# Editing a nanobody against a DUF2750 domain-containing protein

The target is a DUF2750 domain-containing protein.

Target sequence: MTTANNTEQHDVILGLGAKKRLAFMFETTQQFKQVWILNDDDGCVMLTNEDDDCVPVWPTREFAQAWATGEWEGCTPKAIPTQDWINRWTPGLEDDDLLIAVFPTEDDDGTILFPDEFDTQLKMPKKKY

Starting nanobody, numbered sequentially along the chain: EVQLVESGGGLVQPGGSLRLSCAASGFTFSSYTMSWVRQAPGKGLEWIGRIDKRGKTKYNPSLESLVTISRDNSKNTLYLQMNSLRAEDTATYYCARTREAVYSLGGFGGLDVWGQGTTVTVSS

Structure prediction before any mutation:
Amino acid sequence: MTTANNTEQHDVILGLGAKKRLAFMFETTQQFKQVWILNDDDGCVMLTNEDDDCVPVWPTREFAQAWATGEWEGCTPKAIPTQDWINRWTPGLEDDDLLIAVFPTEDDDGTILFPDEFDTQLKMPKKKY
Amino acid sequence: EVQLVESGGGLVQPGGSLRLSCAASGFTFSSYTMSWVRQAPGKGLEWIGRIDKRGKTKYNPSLESLVTISRDNSKNTLYLQMNSLRAEDTATYYCARTREAVYSLGGFGGLDVWGQGTTVTVSS
Repeated sequence: MTTANNTEQHDVILGLGAKKRLAFMFETTQQFKQVWILNDDDGCVMLTNEDDDCVPVWPTREFAQAWATGEWEGCTPKAIPTQDWINRWTPGLEDDDLLIAVFPTEDDDGTILFPDEFDTQLKMPKKKY
Repeated sequence: EVQLVESGGGLVQPGGSLRLSCAASGFTFSSYTMSWVRQAPGKGLEWIGRIDKRGKTKYNPSLESLVTISRDNSKNTLYLQMNSLRAEDTATYYCARTREAVYSLGGFGGLDVWGQGTTVTVSS
């Protein structure tokens, strides 16, 4: 294993379309049982559009860190265990009418899901072939 | 230039009711989540609740039965209605604005602009 190999695989995943990144997100969270947000002293990052407010999420610390550029450079990745997400974040986001932006990249805003759609996917076991 | 100014505090008897107001200026009030926070003498800050830009509220569970938060975007004003007041509700009450681009699941975080506070005393 080398740093160049890890960087190349990282870049390949970042270059995937939003649908494939969504699949990677759920495979990864189902395996490691955690979701990554970006956080600062005041709370987590929320992306605000005129029509929608979204919390962005990532499959790993490294992908969340890679997105934290520009005005977001002061934010750090924080892992939320899947059980905590299901028990607290899903109902909290529903109560606050927030959506989830799954695995945004520099070039793409990711897949936008309702909290219950995201929750349902977190609860699924890894598929058998 | 961003300002929040609370008013409506004063002396009230136990069991009484009081409505506090918070006048906002210098920003687009209708676009921000707003909170009420209180501080009893000699104690720390206690978050009361918040109201988002759509008018949806979330409350500290220990206070939920006693308070109602509302907003009037046409008047740039935030309100706190308090009922069945008790001596332990004696405090300085602050309104505060939630910073843009930040979400706090617990509701107590990202408060970037605060008013000066208005004092409520619940006493016989």

All structures and binding effects described here are computed rather than measured.

## Step 1: A101N

Binder Ala101, in CDR3, shares a backbone hydrogen bond with target Met46 and rests against target Trp72. Introduced into this binder, A101N is a large improvement for predicted binding.

Asparagine keeps both contacts and adds a side-chain hydrogen bond to the Met46 backbone. This bond, which alanine's methyl group cannot make, probably secures the loop. The variant becomes the reference, the design on which further edits are made.

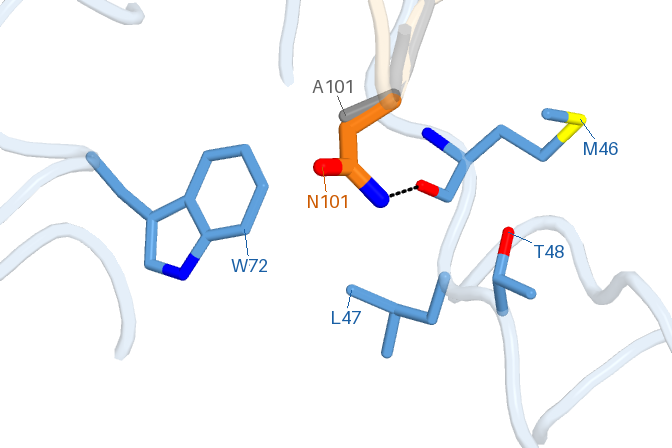
A101N is shown with the old side chain in gray, the new one in orange, and target Met46, Leu47, Thr48 and Trp72 in blue. Dashes in these pictures mark polar contacts in a single prediction; the discussion ignores those that don't recur across predictions.

## Step 2: N101V and G110E

N101V removes the amide that bonds to target Met46, while G110E replaces a CDR3 glycine whose backbone bonds to that of target Asp42. Together, the edits give a predicted affinity that is severely compromised.

The binder cannot be placed reliably on the target. Losing the amide or bringing a negative charge near Asp42 could each be responsible. The reference is unchanged.

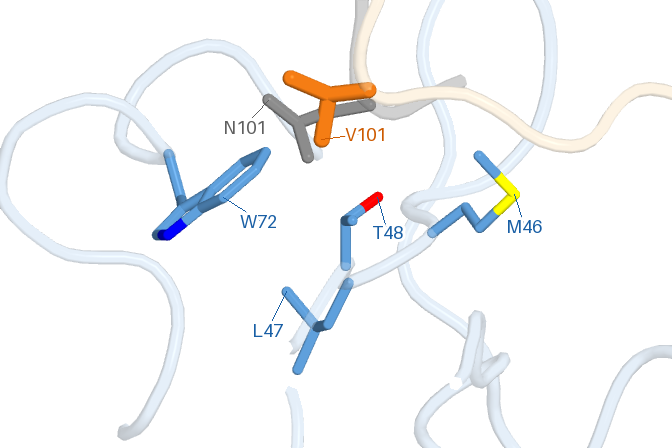
N101V is overlaid on the reference pose beside target Met46, Leu47, Thr48 and Trp72.

## Step 3: D52T

Binder Asp52, in CDR2, has no persistent contact with the target. With D52T applied, binding is predicted to be maintained.

Threonine finds no steady partner either, which may explain the indifference, although binder Gly110 loses its bond to target Asp42. The reference stays as it is.

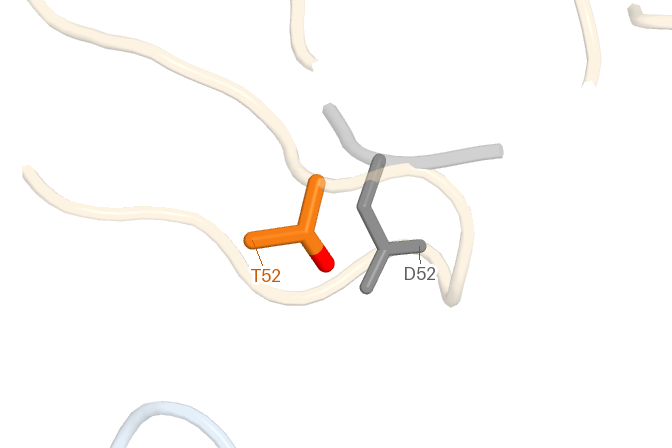
D52T is shown with no target residue near enough to draw.

## Step 4: N101Y and L105V

Binder Asn101 contacts target Met46 and Trp72, and CDR3 Leu105 lies against the target's helical Arg88, Trp89 and Gly92. Introduced together, N101Y and L105V are a major setback for modelled binding.

Tyrosine keeps the backbone pairing and the Trp72 contact but lacks the side-chain bond to Met46. The shorter valine reaches only Trp89. Either loss could matter, and neither edit is kept.

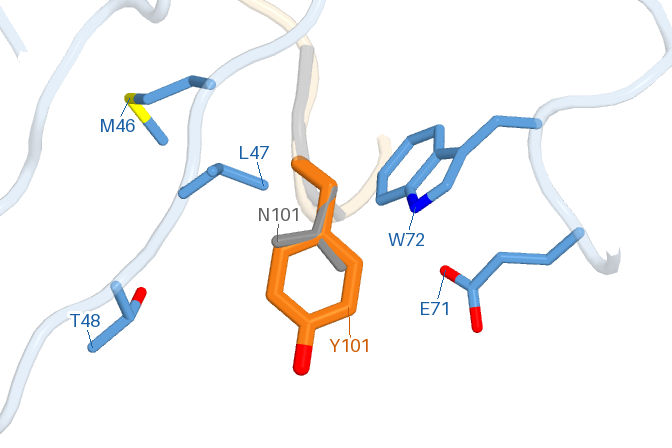
N101Y appears with target Met46, Leu47, Thr48, Glu71 and Trp72.

## Step 5: V102Q

Binder Val102, in CDR3, fits against target Asp42 and Gly43. Introduced into the binder, V102Q gives a computed affinity that is greatly compromised.

Glutamine trades that packing for a hydrogen bond to target Asp40. Binder Asn101 also loses its side-chain bond, and binder Arg99 its packing against Asp42, suggesting that the longer residue unsettles its neighbors. The reference keeps valine.

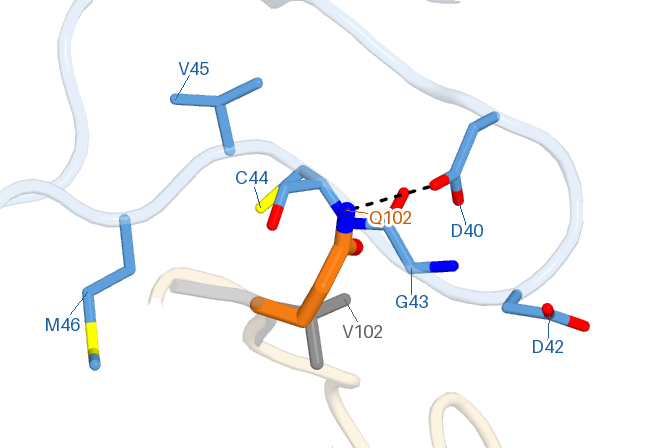
V102Q is drawn with target Asp40 and the stretch from Asp42 to Met46.

## Step 6: G107D

Binder Gly107, in CDR3, makes no lasting target contact. With G107D applied, modelled binding is essentially maintained.

Aspartate also stays clear of the target, so its charge probably has little to attract or repel. The edit is not carried forward.

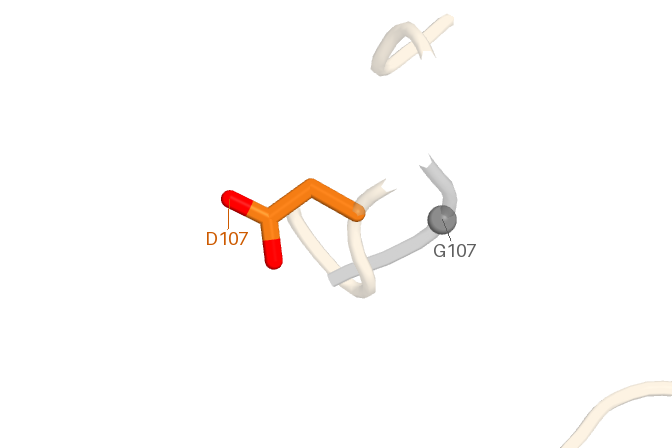
G107D is shown without target residues, as none lies close enough.

## Step 7: G110A

Binder Gly110 shares a backbone hydrogen bond with target Asp42. Introduced into this binder, G110A is a neutral change for predicted binding.

Alanine leans against Asp42 without making the bond, so one modest contact may compensate for another. The reference keeps glycine.

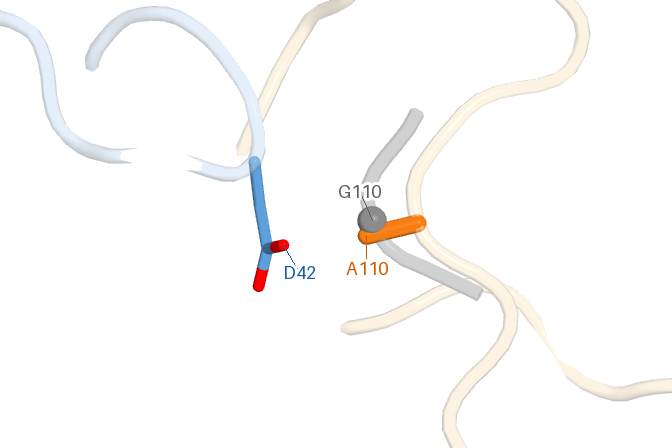
G110A is shown beside target Asp42.

## Step 8: R54K

In the reference, CDR2 Arg54 forms a salt bridge with target Asp53. R54K gives a predicted affinity that is roughly conserved.

Lysine only grazes target Asp51, which suggests that the lost bridge contributes little, as is common for ion pairs exposed to water. Arginine stays.

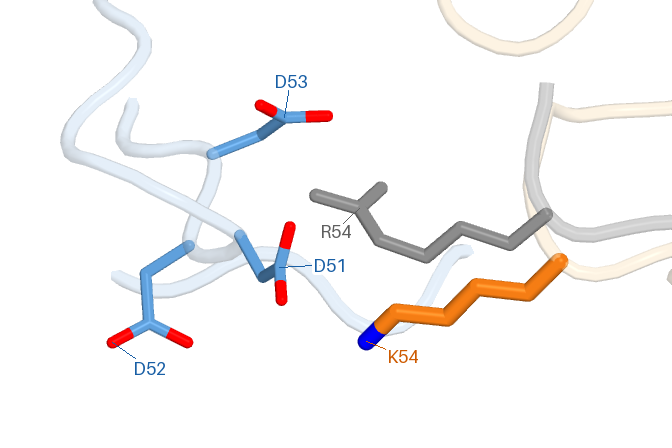
R54K appears with target Asp51, Asp52 and Asp53.

## Step 9: Y103G

Binder Tyr103, in CDR3, nestles among target Cys44, Met46, Trp89, Leu93, Asp96 and Leu98. It also hydrogen-bonds to Asp96 and, backbone to backbone, to Cys44. With Y103G applied, predicted binding is sharply reduced.

No dependable model of the complex emerges. Removing the ring presumably empties a largely hydrophobic pocket, and glycine may also loosen the loop. The edit is discarded.

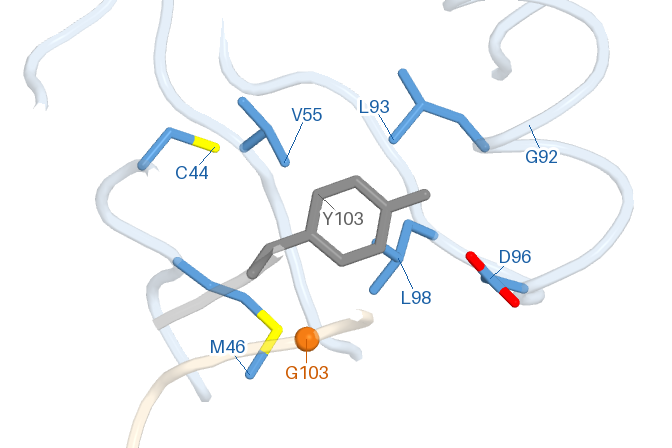
Y103G is overlaid on the reference pose among target Cys44, Met46, Val55, Gly92, Leu93, Asp96 and Leu98.

## Step 10: K56N and Y103F

K56N replaces a CDR2 lysine that bonds to the backbone of target Asp95 and lies against target Asp97 in a salt bridge. Y103F removes the hydroxyl from the tyrosine that bonds to target Asp96. The pair is a severe setback for computed binding.

The binder's placement is too uncertain to assign contacts. Both edits remove partners for acidic target residues, a plausible cost that cannot be apportioned between them. Neither is kept.

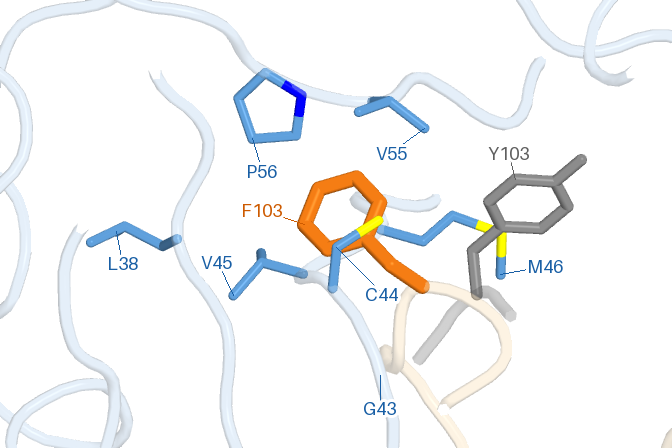
Y103F is overlaid on the reference pose near target residues including Cys44, Val45, Met46 and Val55.

## Step 11: D52T and G106D

Neither binder Asp52 in CDR2 nor binder Gly106 in CDR3 touches the target consistently. Introduced into the binder, D52T and G106D give a predicted affinity that is improved.

Binder Asp106 forms a salt bridge with target Arg88, while binder Thr52 remains unpartnered. Binder Lys56 and Gly110 lose their bonds to the target backbone. Because D52T alone is neutral in step 3, G106D is the likelier source of the gain, engaging a basic residue on a mostly acidic surface. Both edits enter the reference.

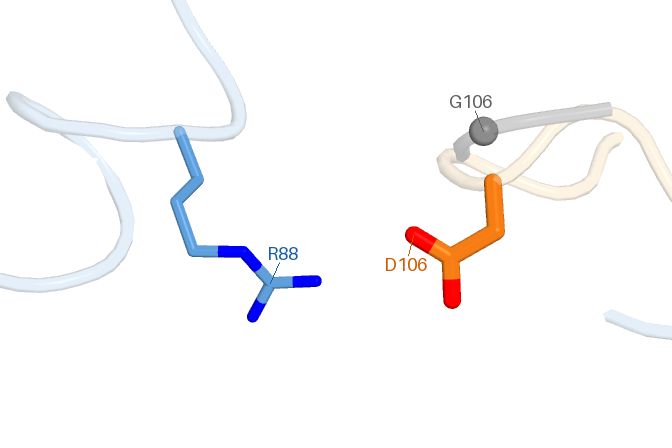
G106D is shown with target Arg88.

## Step 12: G110Y

Binder Gly110 now only brushes target Asp42. With G110Y applied, binding is expected to be greatly reduced.

Tyrosine lies against Asp42, a contact that does not itself explain the loss. Since alanine is tolerated in step 7, the loop may have room for only a small side chain here. Glycine stays.

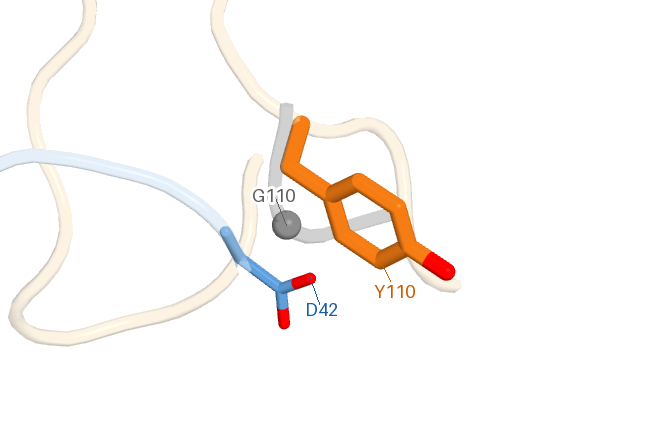
G110Y is drawn next to target Asp42.

## Step 13: T33F

Binder Thr33, in CDR1, has no stable contact with the target. Introduced into this binder, T33F is an improvement for predicted binding.

The ring reaches target Met46, whose nonpolar side chain suits an aromatic partner. Binder Thr52 and Lys56 settle against target Asp96, and binder Lys53 against target Asp53. The added packing apparently outweighs the salt bridges lost by binder Arg54, Lys56 and Asp106. This variant becomes the reference.

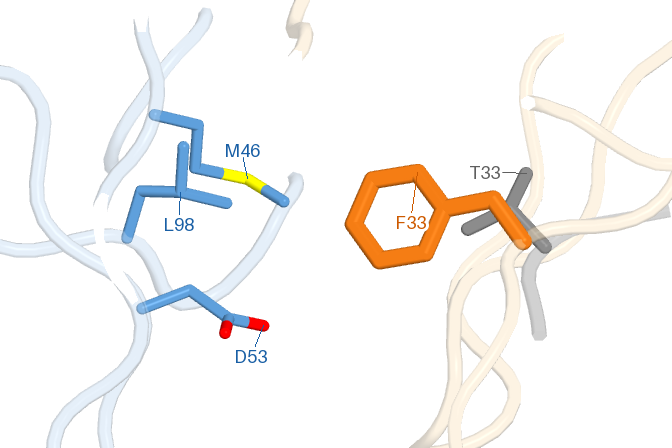
T33F appears with target Met46, Asp53 and Leu98.

## Step 14: V102S and Y103F

Binder Val102 rests against target Asp42 and Gly43, while binder Tyr103 now bonds to the backbone of target Gly92 as well as to target Asp96. Together, V102S and Y103F give a modelled affinity that is badly compromised.

Serine makes only glancing contacts. Phenylalanine retains most of the ring packing but loses both hydroxyl bonds, and binder Phe33 parts from target Met46. Y103F also features in step 10, which casts suspicion on losing the hydroxyl, but it is never tested alone. The reference stands.

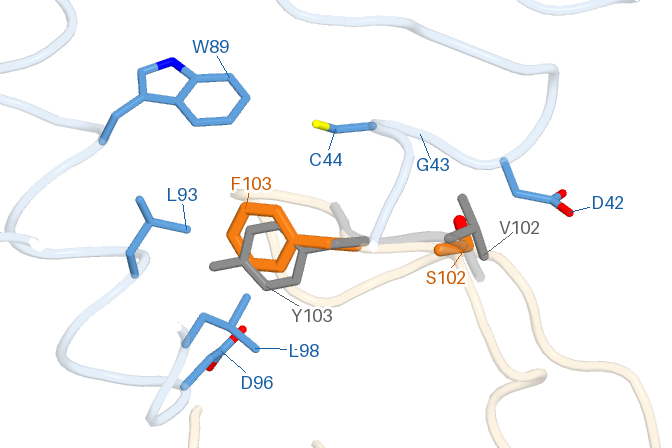
Y103F and V102S are shown with target Asp42, Gly43, Cys44, Trp89, Leu93, Asp96 and Leu98.

## Step 15: R99S

Binder Arg99, in CDR3, forms salt bridges with target Asp40 and Asp42 and lies along the latter. With R99S applied, computed binding is reduced.

Serine makes no steady contact, probably being too short and lacking the charge to engage this acidic pair. The bridge from binder Asp106 to target Arg88 returns but apparently cannot compensate. Arginine is retained.

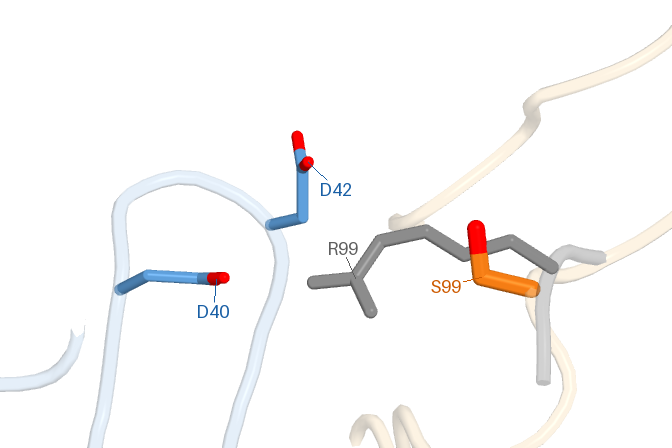
R99S is drawn with target Asp40 and Asp42.

## Step 16: R54K

Binder Arg54 now hydrogen-bonds to the backbone of target Asp51. Introduced into this reference, R54K is a neutral change for predicted binding.

Lysine keeps that bond and adds a salt bridge to target Asp52. As in step 8, ion pairing here seems to count for little. The edit is not adopted.

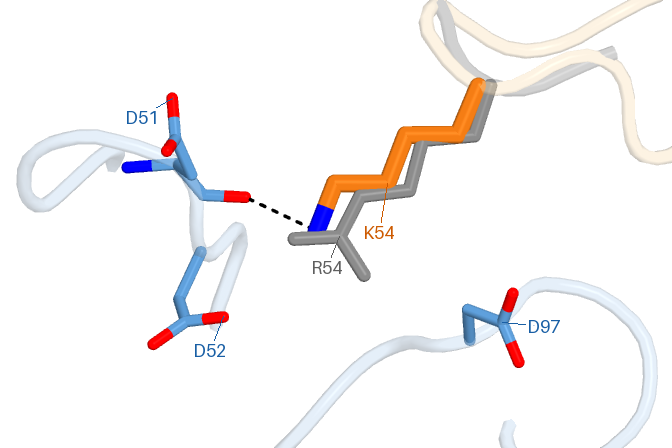
R54K is shown beside target Asp51, Asp52 and Asp97.

## The design with T33F, D52T, A101N and G106D

The reference from step 13 ranks best in the series, with predicted binding far better than that of the starting nanobody.

Its sequence: EVQLVESGGGLVQPGGSLRLSCAASGFTFSSYFMSWVRQAPGKGLEWIGRITKRGKTKYNPSLESLVTISRDNSKNTLYLQMNSLRAEDTATYYCARTRENVYSLDGFGGLDVWGQGTTVTVSS

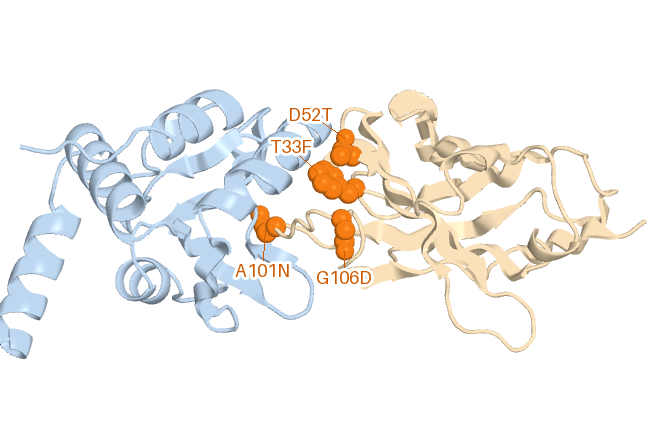
The whole complex shows the target in pale blue and the binder in pale orange, with side chains that differ from the start as orange spheres.

## What this target wants from a binder

The predictions favor a CDR3 that pairs with the backbone of target Cys44 and Met46 and fills the neighboring hydrophobic pocket. On the binder, this means an asparagine amide at 101, a compact valine at 102 and a tyrosine at 103. Leucine's reach at 105 and the tyrosine hydroxyl look useful, though neither is tested in isolation. An aromatic ring at binder position 33 adds packing against target Met46.

Around this core, the favored design meets acidic residues with basic ones: binder Arg99 faces target Asp40 and Asp42, and the unvaried binder Arg50, Lys53 and Lys58 pair with target Asp96 or Asp53. Aspartate at binder position 106 appears helpful, although its bridge to target Arg88 comes and goes. D52T, R54K, G107D and G110A are each tolerated.

The predictions argue against removing the binder's ring at 103, placing glutamine at 102, shortening Arg99 to a neutral residue, or adding a bulky ring at 110.